Researcher: The target is small ribosomal subunit protein uS5 from Nitrososphaerota: MPDLKSEVVDVGIIQKMTANGQSTRFKAMVAVGDKNGWLGIGKGKSKQMRIAIEKATNQAFLNVNPIKLGCGSWECRCDEKHSVPFKVNGKGGSVRIEIIPAPRGLGLVAGGKIKRLLELAGLKDAWTTAKGSTNTMNSTSQAVLDCLKHTFSQG

The starting binder is a nanobody: QVQLVESGGGLVQPGGSLRLSCVASGFTSSFLLDNWFRQAPGKEREFVAGVANSGDEDYYADSVKGRFTVSRDDAKNTVYLQMNSLKPEDTGVYYCKRLHRKLRKLLWGQGTQVTVSS

Where do they meet?

Modeller: At a site formed by target Leu4, Trp38, Phe61, Leu62, Val64 and their neighbours. All three of the nanobody's CDR loops reach it, while framework Phe37 and Phe47 cover target Leu62. Numbering is sequential along each chain, not by an antibody scheme. Every structure and outcome here is computed, and none is measured. Each trial starts from the best design so far, called the template.

Researcher: The first trial is p.Ser30Ala + p.Asn35Gln + p.Leu99Lys. In CDR1, Ser30 grazes target Met1, and Asn35 grazes target Phe61 and Leu62. CDR3 Leu99 rests against target Trp38 and Val64. What happens?

Modeller: Predicted binding is greatly reduced, and no reliable complex emerges. Putting a charged lysine against two hydrophobic residues is a plausible cause, though the other changes may contribute.

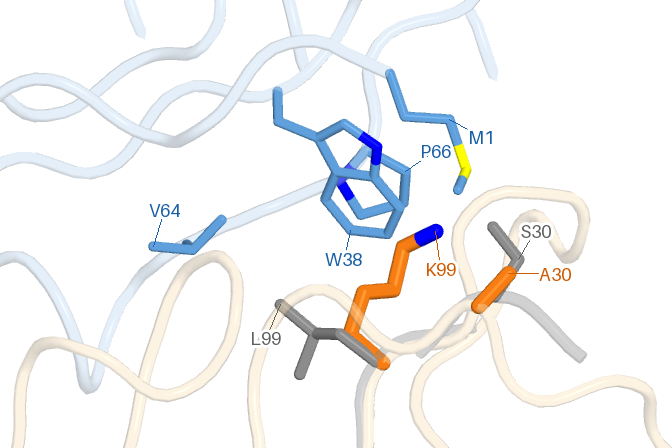
Binder p.Leu99Lys + p.Ser30Ala overlaid on the template's pose, with old side chains gray, new ones orange, and target Met1, Trp38 and Val64 blue. Here and below, any dashes link polar atoms that lie close in one sampled model; the description keeps to bonds found in a majority of the models.

Researcher: What about p.Asp34Thr + p.Lys102Arg + p.Arg104Gly? Binder Asp34 and Lys102 have no consistent partners. CDR3 Arg104 hydrogen-bonds to the backbone of target Asn36 and Gly37, and lies against target Pro66 and Phe152, near the like-charged Lys81.

Modeller: This variant is far less likely to bind, by the model, and its placement is uncertain. Glycine removes the arginine side chain and may loosen the loop, which probably outweighs any relief from charge repulsion.

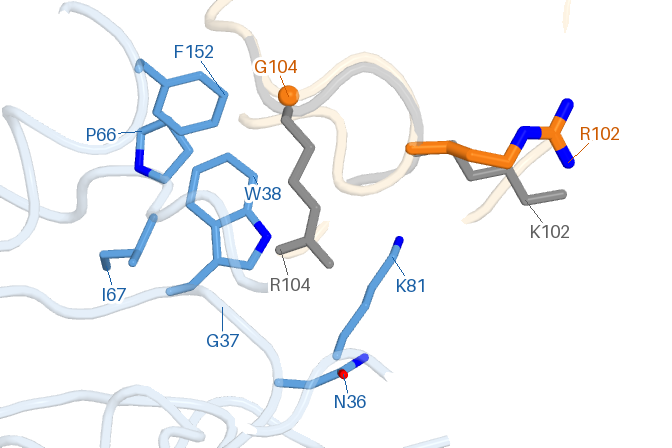
Binder p.Arg104Gly + p.Lys102Arg with target Asn36, Gly37, Pro66 and Phe152.

Researcher: Next is p.Leu33Val + p.Lys105Tyr + p.Leu106Ser. CDR1 Leu33 touches target Phe61 and Val64. In CDR3, Lys105 brushes target Trp38 and Leu106 sits against target Pro66.

Modeller: Predicted binding is greatly improved, and this becomes the template. Binder Val33 keeps only the contact with target Val64, while Tyr105 and Ser106 have no steady partners. The contacts do not explain the gain, and no single change can take the credit.

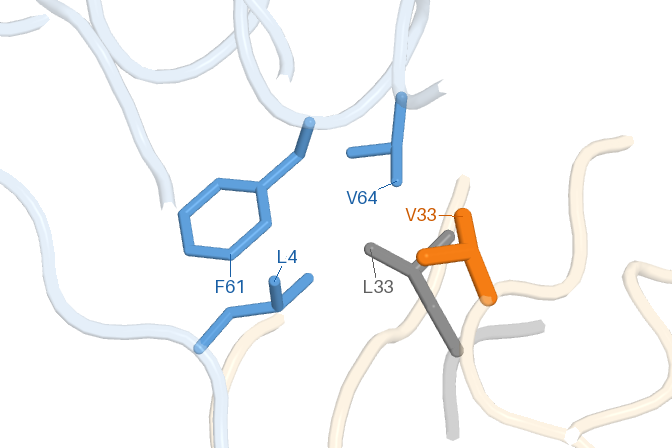
Binder p.Leu33Val with target Leu4, Phe61 and Val64.

Researcher: How does p.Asn53Gly + p.Ser54Gly + p.Arg104Thr fare? CDR2 Asn53 touches target Asp3 and Leu4 and hydrogen-bonds to the latter's backbone. Binder Ser54 grazes that aspartate. Binder Arg104 keeps its backbone bonds and now leans on target Trp38.

Modeller: It is predicted to be strongly deleterious, leaving no dependable pose. Two side chains that bond to the target's backbone go at once, and adjacent glycines may make CDR2 too flexible.

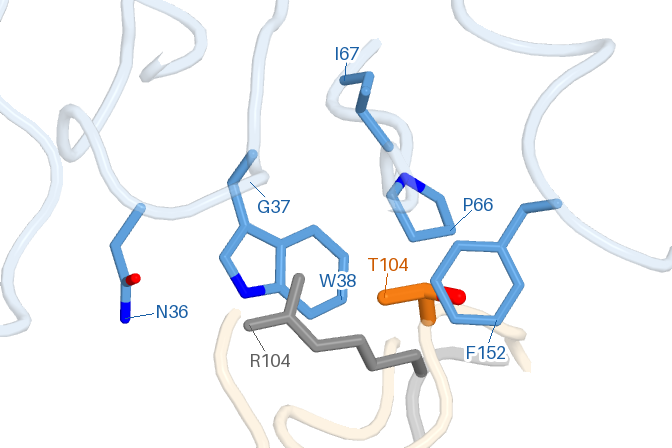
Binder p.Arg104Thr overlaid near target Asn36, Gly37 and Trp38.

Researcher: And p.Val33Phe + p.Leu99Val + p.Arg104Leu? Binder Val33 and Leu99 share target Val64, while Leu99 and the hydrogen-bonding Arg104 share target Trp38.

Modeller: The set is predicted to diminish binding sharply, and the binder cannot be placed with confidence. Phenylalanine may crowd the site, valine may fall short, and leucine's side chain cannot hydrogen-bond.

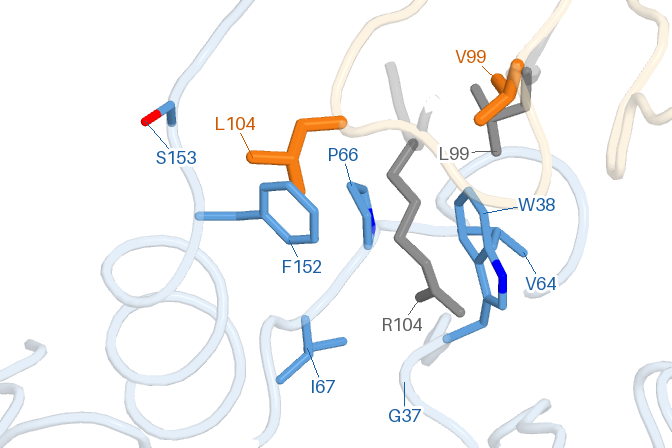
Binder p.Arg104Leu + p.Leu99Val overlaid near target Gly37, Trp38 and Val64.

Researcher: What does p.Ser54Asp do, where the serine only skims target Asp3?

Modeller: Predicted binding is reduced. The new aspartate lies close to target Asp3, so repulsion between negative charges is the likely reason. Even a marginal position can feel a neighbouring charge.

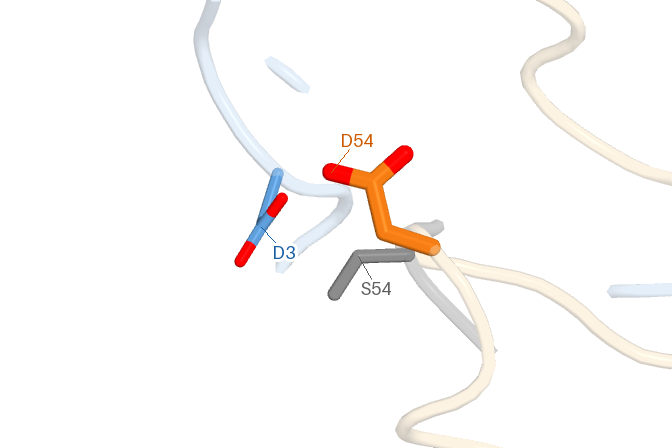
Binder p.Ser54Asp beside target Asp3.

Researcher: Then comes p.Leu32Arg + p.Val33Ala + p.Asn35Ser, all in CDR1. Leu32 lies against target Leu4 and Trp38, Val33 against target Val64, and Asn35, in this template, against target Leu62.

Modeller: By the model, this design is much less likely to bind, and it has no convincing pose. Arginine brings charge to a nonpolar patch, and the two smaller residues may leave gaps.

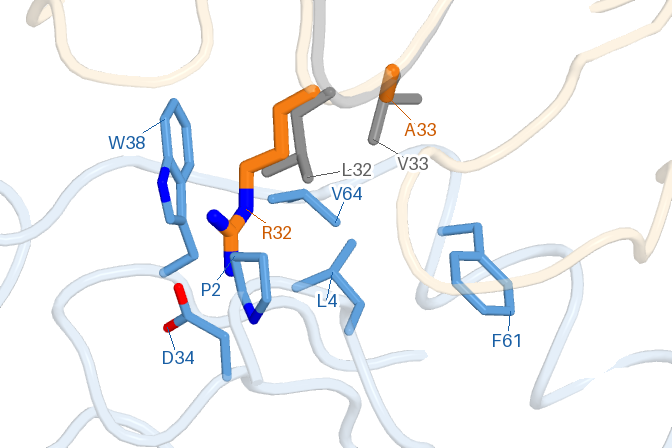
Binder p.Leu32Arg + p.Val33Ala overlaid near target Leu4, Trp38 and Val64.

Researcher: What about p.Leu99Trp, replacing the leucine that meets target Trp38 and Val64?

Modeller: That change is predicted to be highly deleterious. No reliable arrangement remains to inspect, but the bulky indole probably does not fit where leucine does. Being hydrophobic appears insufficient here.

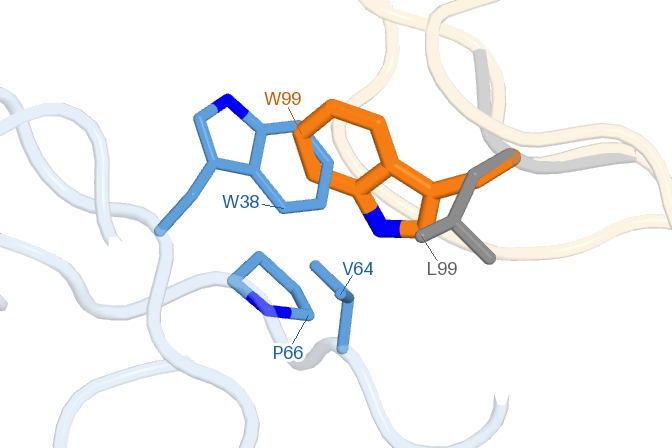
Binder p.Leu99Trp overlaid near target Trp38, Val64 and Pro66.

Researcher: And p.Asn53Trp + p.Leu99Trp + p.Arg101Ile? Besides that same leucine, it replaces binder Asn53 and Arg101, which bond to the backbone of target Leu4 and Pro2 respectively.

Modeller: Predicted binding is severely reduced, with no trustworthy pose. Tryptophan at binder position 99 could suffice, given its effect alone, so the cost of losing those hydrogen bonds cannot be separated out.

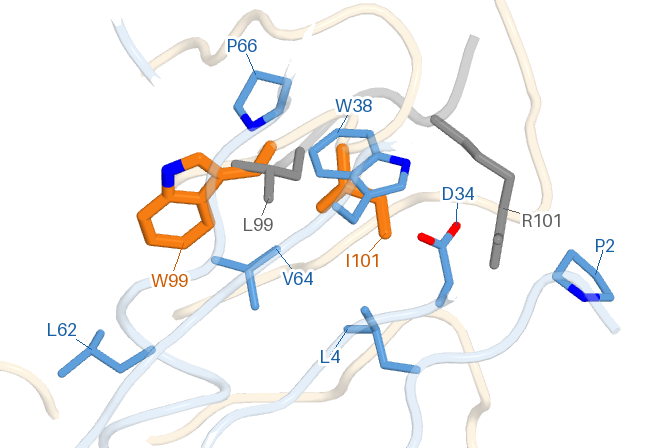
Binder p.Leu99Trp + p.Arg101Ile overlaid near target Pro2, Trp38 and Val64.

Researcher: How about p.Leu32Tyr, at the contact with target Leu4 and Trp38?

Modeller: It is predicted to diminish binding greatly, and the complex becomes uncertain. Tyrosine's rigid ring may be too large, or its hydroxyl may be buried without a partner.

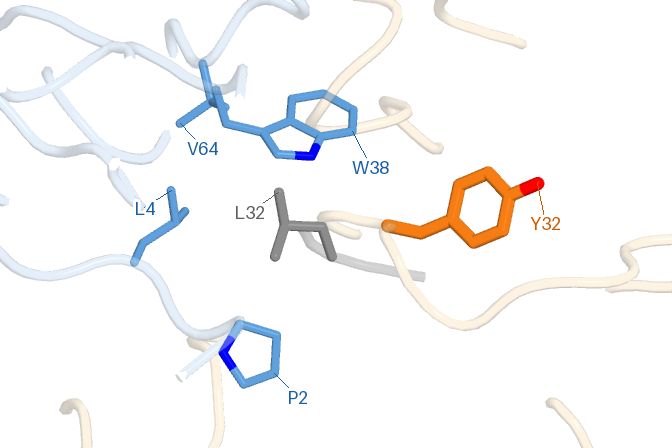
Binder p.Leu32Tyr overlaid near target Leu4 and Trp38.

Researcher: Next is p.Glu57Ile. This CDR2 glutamate lies against target Phe61.

Modeller: The change is predicted to boost binding, and it joins the template. Isoleucine touches the same phenylalanine, and a branched hydrocarbon probably suits that exposed aromatic ring better than a carboxylate, which prefers water.

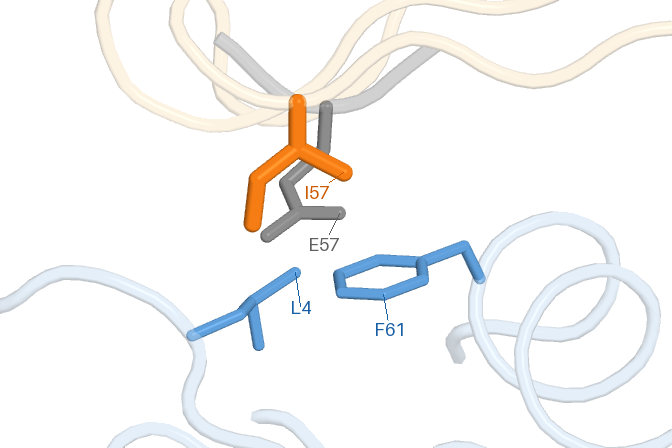
Binder p.Glu57Ile with target Leu4 and Phe61.

Researcher: What happens with p.Ala52Asp + p.Leu99Ser + p.Arg104Asp? CDR2 Ala52 touches target Phe61, and binder Leu99 meets target Trp38 and Val64. Binder Arg104 now contacts target Trp38 and Phe152 alongside its backbone bonds.

Modeller: Together they are predicted to be strongly deleterious, and no clear pose results. Short polar or acidic side chains would cover these hydrophobic residues poorly, though their shares of the loss are unknown.

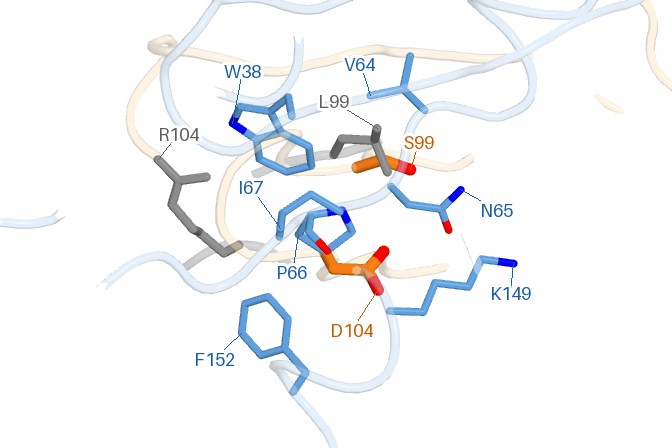
Binder p.Arg104Asp + p.Leu99Ser overlaid near target Trp38, Val64 and Phe152.

Researcher: And p.Leu32Val + p.Asn53Glu + p.Arg104Ser? Binder Leu32 covers target Leu4 and Trp38, while the other two bond to the target's backbone at Leu4, Asn36 and Gly37.

Modeller: The model makes this variant far less likely to bind and cannot place it reliably. Valine and serine may lack the reach, and glutamate could repel target Asp3.

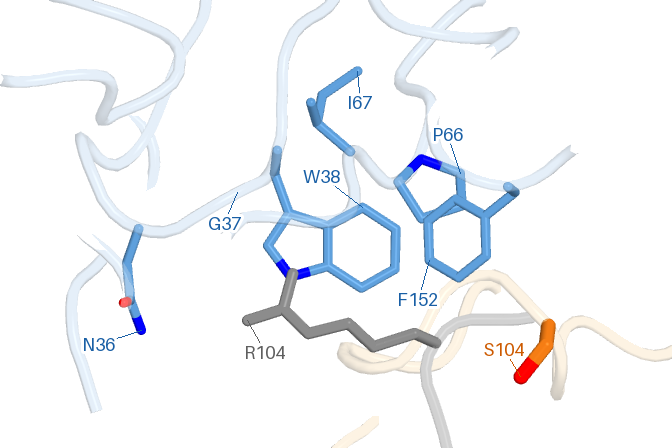
Binder p.Arg104Ser overlaid near target Asn36, Gly37 and Trp38.

Researcher: What does p.Ile57Leu do at the contact with target Phe61?

Modeller: Predicted binding is reduced. Leucine still touches the ring, but binder Val33 loses its contact with target Val64. The two side chains are isomers, so different branching may alter how the binder sits.

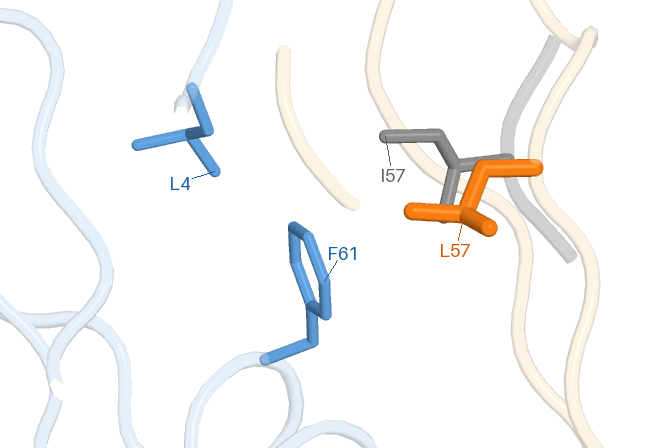
Binder p.Ile57Leu with target Leu4 and Phe61.

Researcher: Then there is p.Val33Met + p.Asn35Gln + p.Asn53Lys. Binder Val33 meets target Val64, Asn35 brushes target Phe61 and Leu62, and Asn53 engages target Asp3 and Leu4.

Modeller: This is predicted to diminish binding greatly, leaving the pose unresolved. Lysine might attract target Asp3, but it may forfeit asparagine's backbone bond, and three longer side chains could crowd the interface.

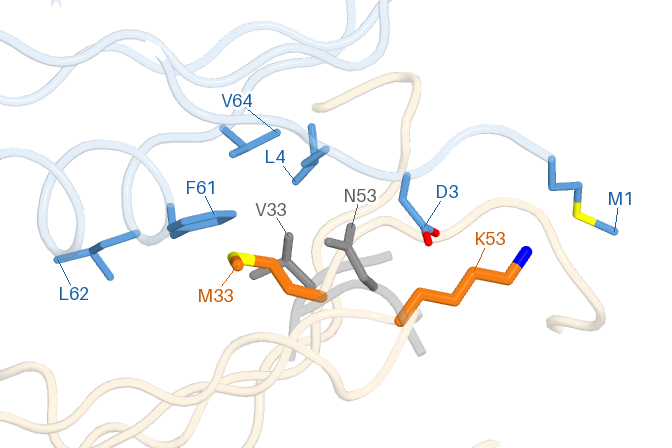
Binder p.Val33Met + p.Asn53Lys overlaid near target Asp3, Leu4 and Val64.

Researcher: How does p.Tyr59Pro fare? This CDR2 tyrosine rests on target Asn58 and Phe61.

Modeller: It is predicted to be very deleterious. The binder adopts a different pose, with Pro59 against target Phe26. Proline removes the aromatic ring and may also distort the binder's strand.

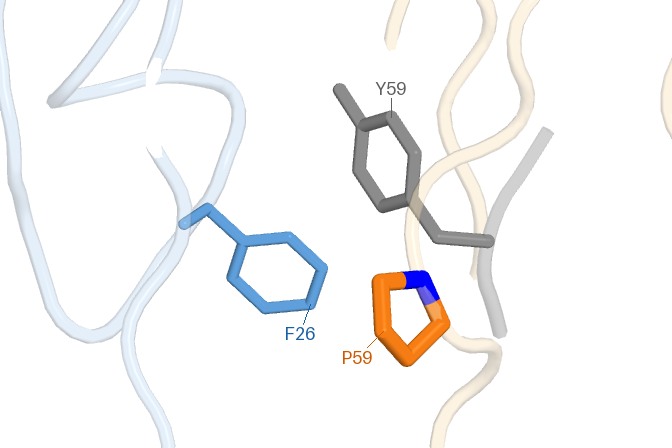
Binder p.Tyr59Pro beside target Phe26, with the template superimposed.

Researcher: And p.Arg104Leu alone? The arginine bonds to target Asn36 and Gly37 and touches target Trp38 and Phe152.

Modeller: Predicted binding is sharply reduced. Leucine lies against target Trp38 and Pro66, but the backbone bonds and the Phe152 contact vanish. Elsewhere, binder Asn35 settles against target Leu62, and binder Asp56 approaches the like-charged target Asp3. Nonpolar contact apparently cannot replace what arginine supplies.

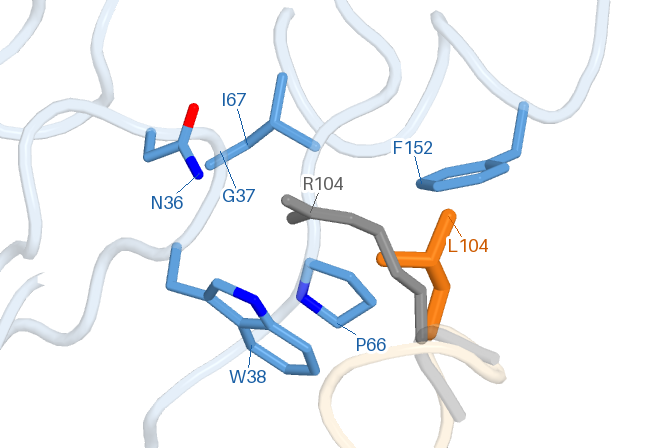
Binder p.Arg104Leu with target Asn36, Gly37, Trp38 and Pro66.

Researcher: Which design is best overall?

Modeller: The one carrying p.Leu33Val + p.Glu57Ile + p.Lys105Tyr + p.Leu106Ser. Its predicted binding is greatly improved over the start, although confidence in its interface is only moderate. Its sequence is: QVQLVESGGGLVQPGGSLRLSCVASGFTSSFLVDNWFRQAPGKEREFVAGVANSGDIDYYADSVKGRFTVSRDDAKNTVYLQMNSLKPEDTGVYYCKRLHRKLRYSLWGQGTQVTVSS

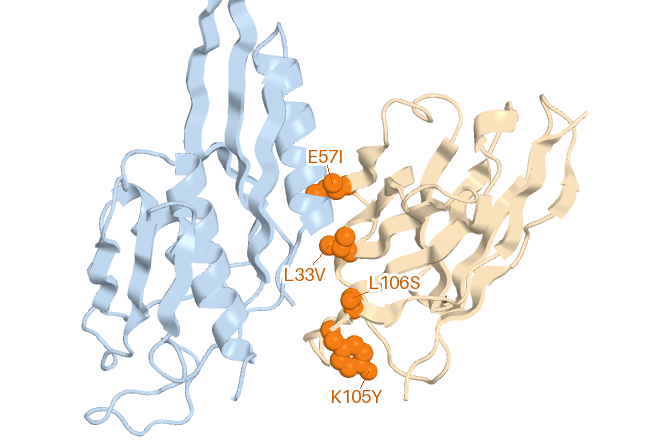
The whole final complex, with the target pale blue, the binder pale orange, and side chains that differ from the start as orange spheres.

Researcher: What does this target want from a binder?

Modeller: The predictions favor closely fitted hydrophobic side chains. Binder Leu32 covers target Leu4 and Trp38, and binder Leu99 covers target Trp38 and Val64, the latter also touched by binder Val33. Binder Ala52, Ile57 and Tyr59 surround target Phe61, with isoleucine preferred to glutamate or leucine at 57. Framework Phe37 and Phe47 cover target Leu62, and framework Lys65 pairs with target Glu54, though no trial tests these three.

Around that patch, the predictions favor polar side chains that reach the target's backbone: binder Arg104 to target Asn36 and Gly37, binder Asn53 to target Leu4, and binder Arg101 to target Pro2, with a salt bridge to target Asp3. Of these, only Arg104 is supported by a change made alone.

In the binder, they argue against large aromatics at 32 or 99, an acid at 54, proline at 59, and trading the arginine at 104 for a shorter side chain.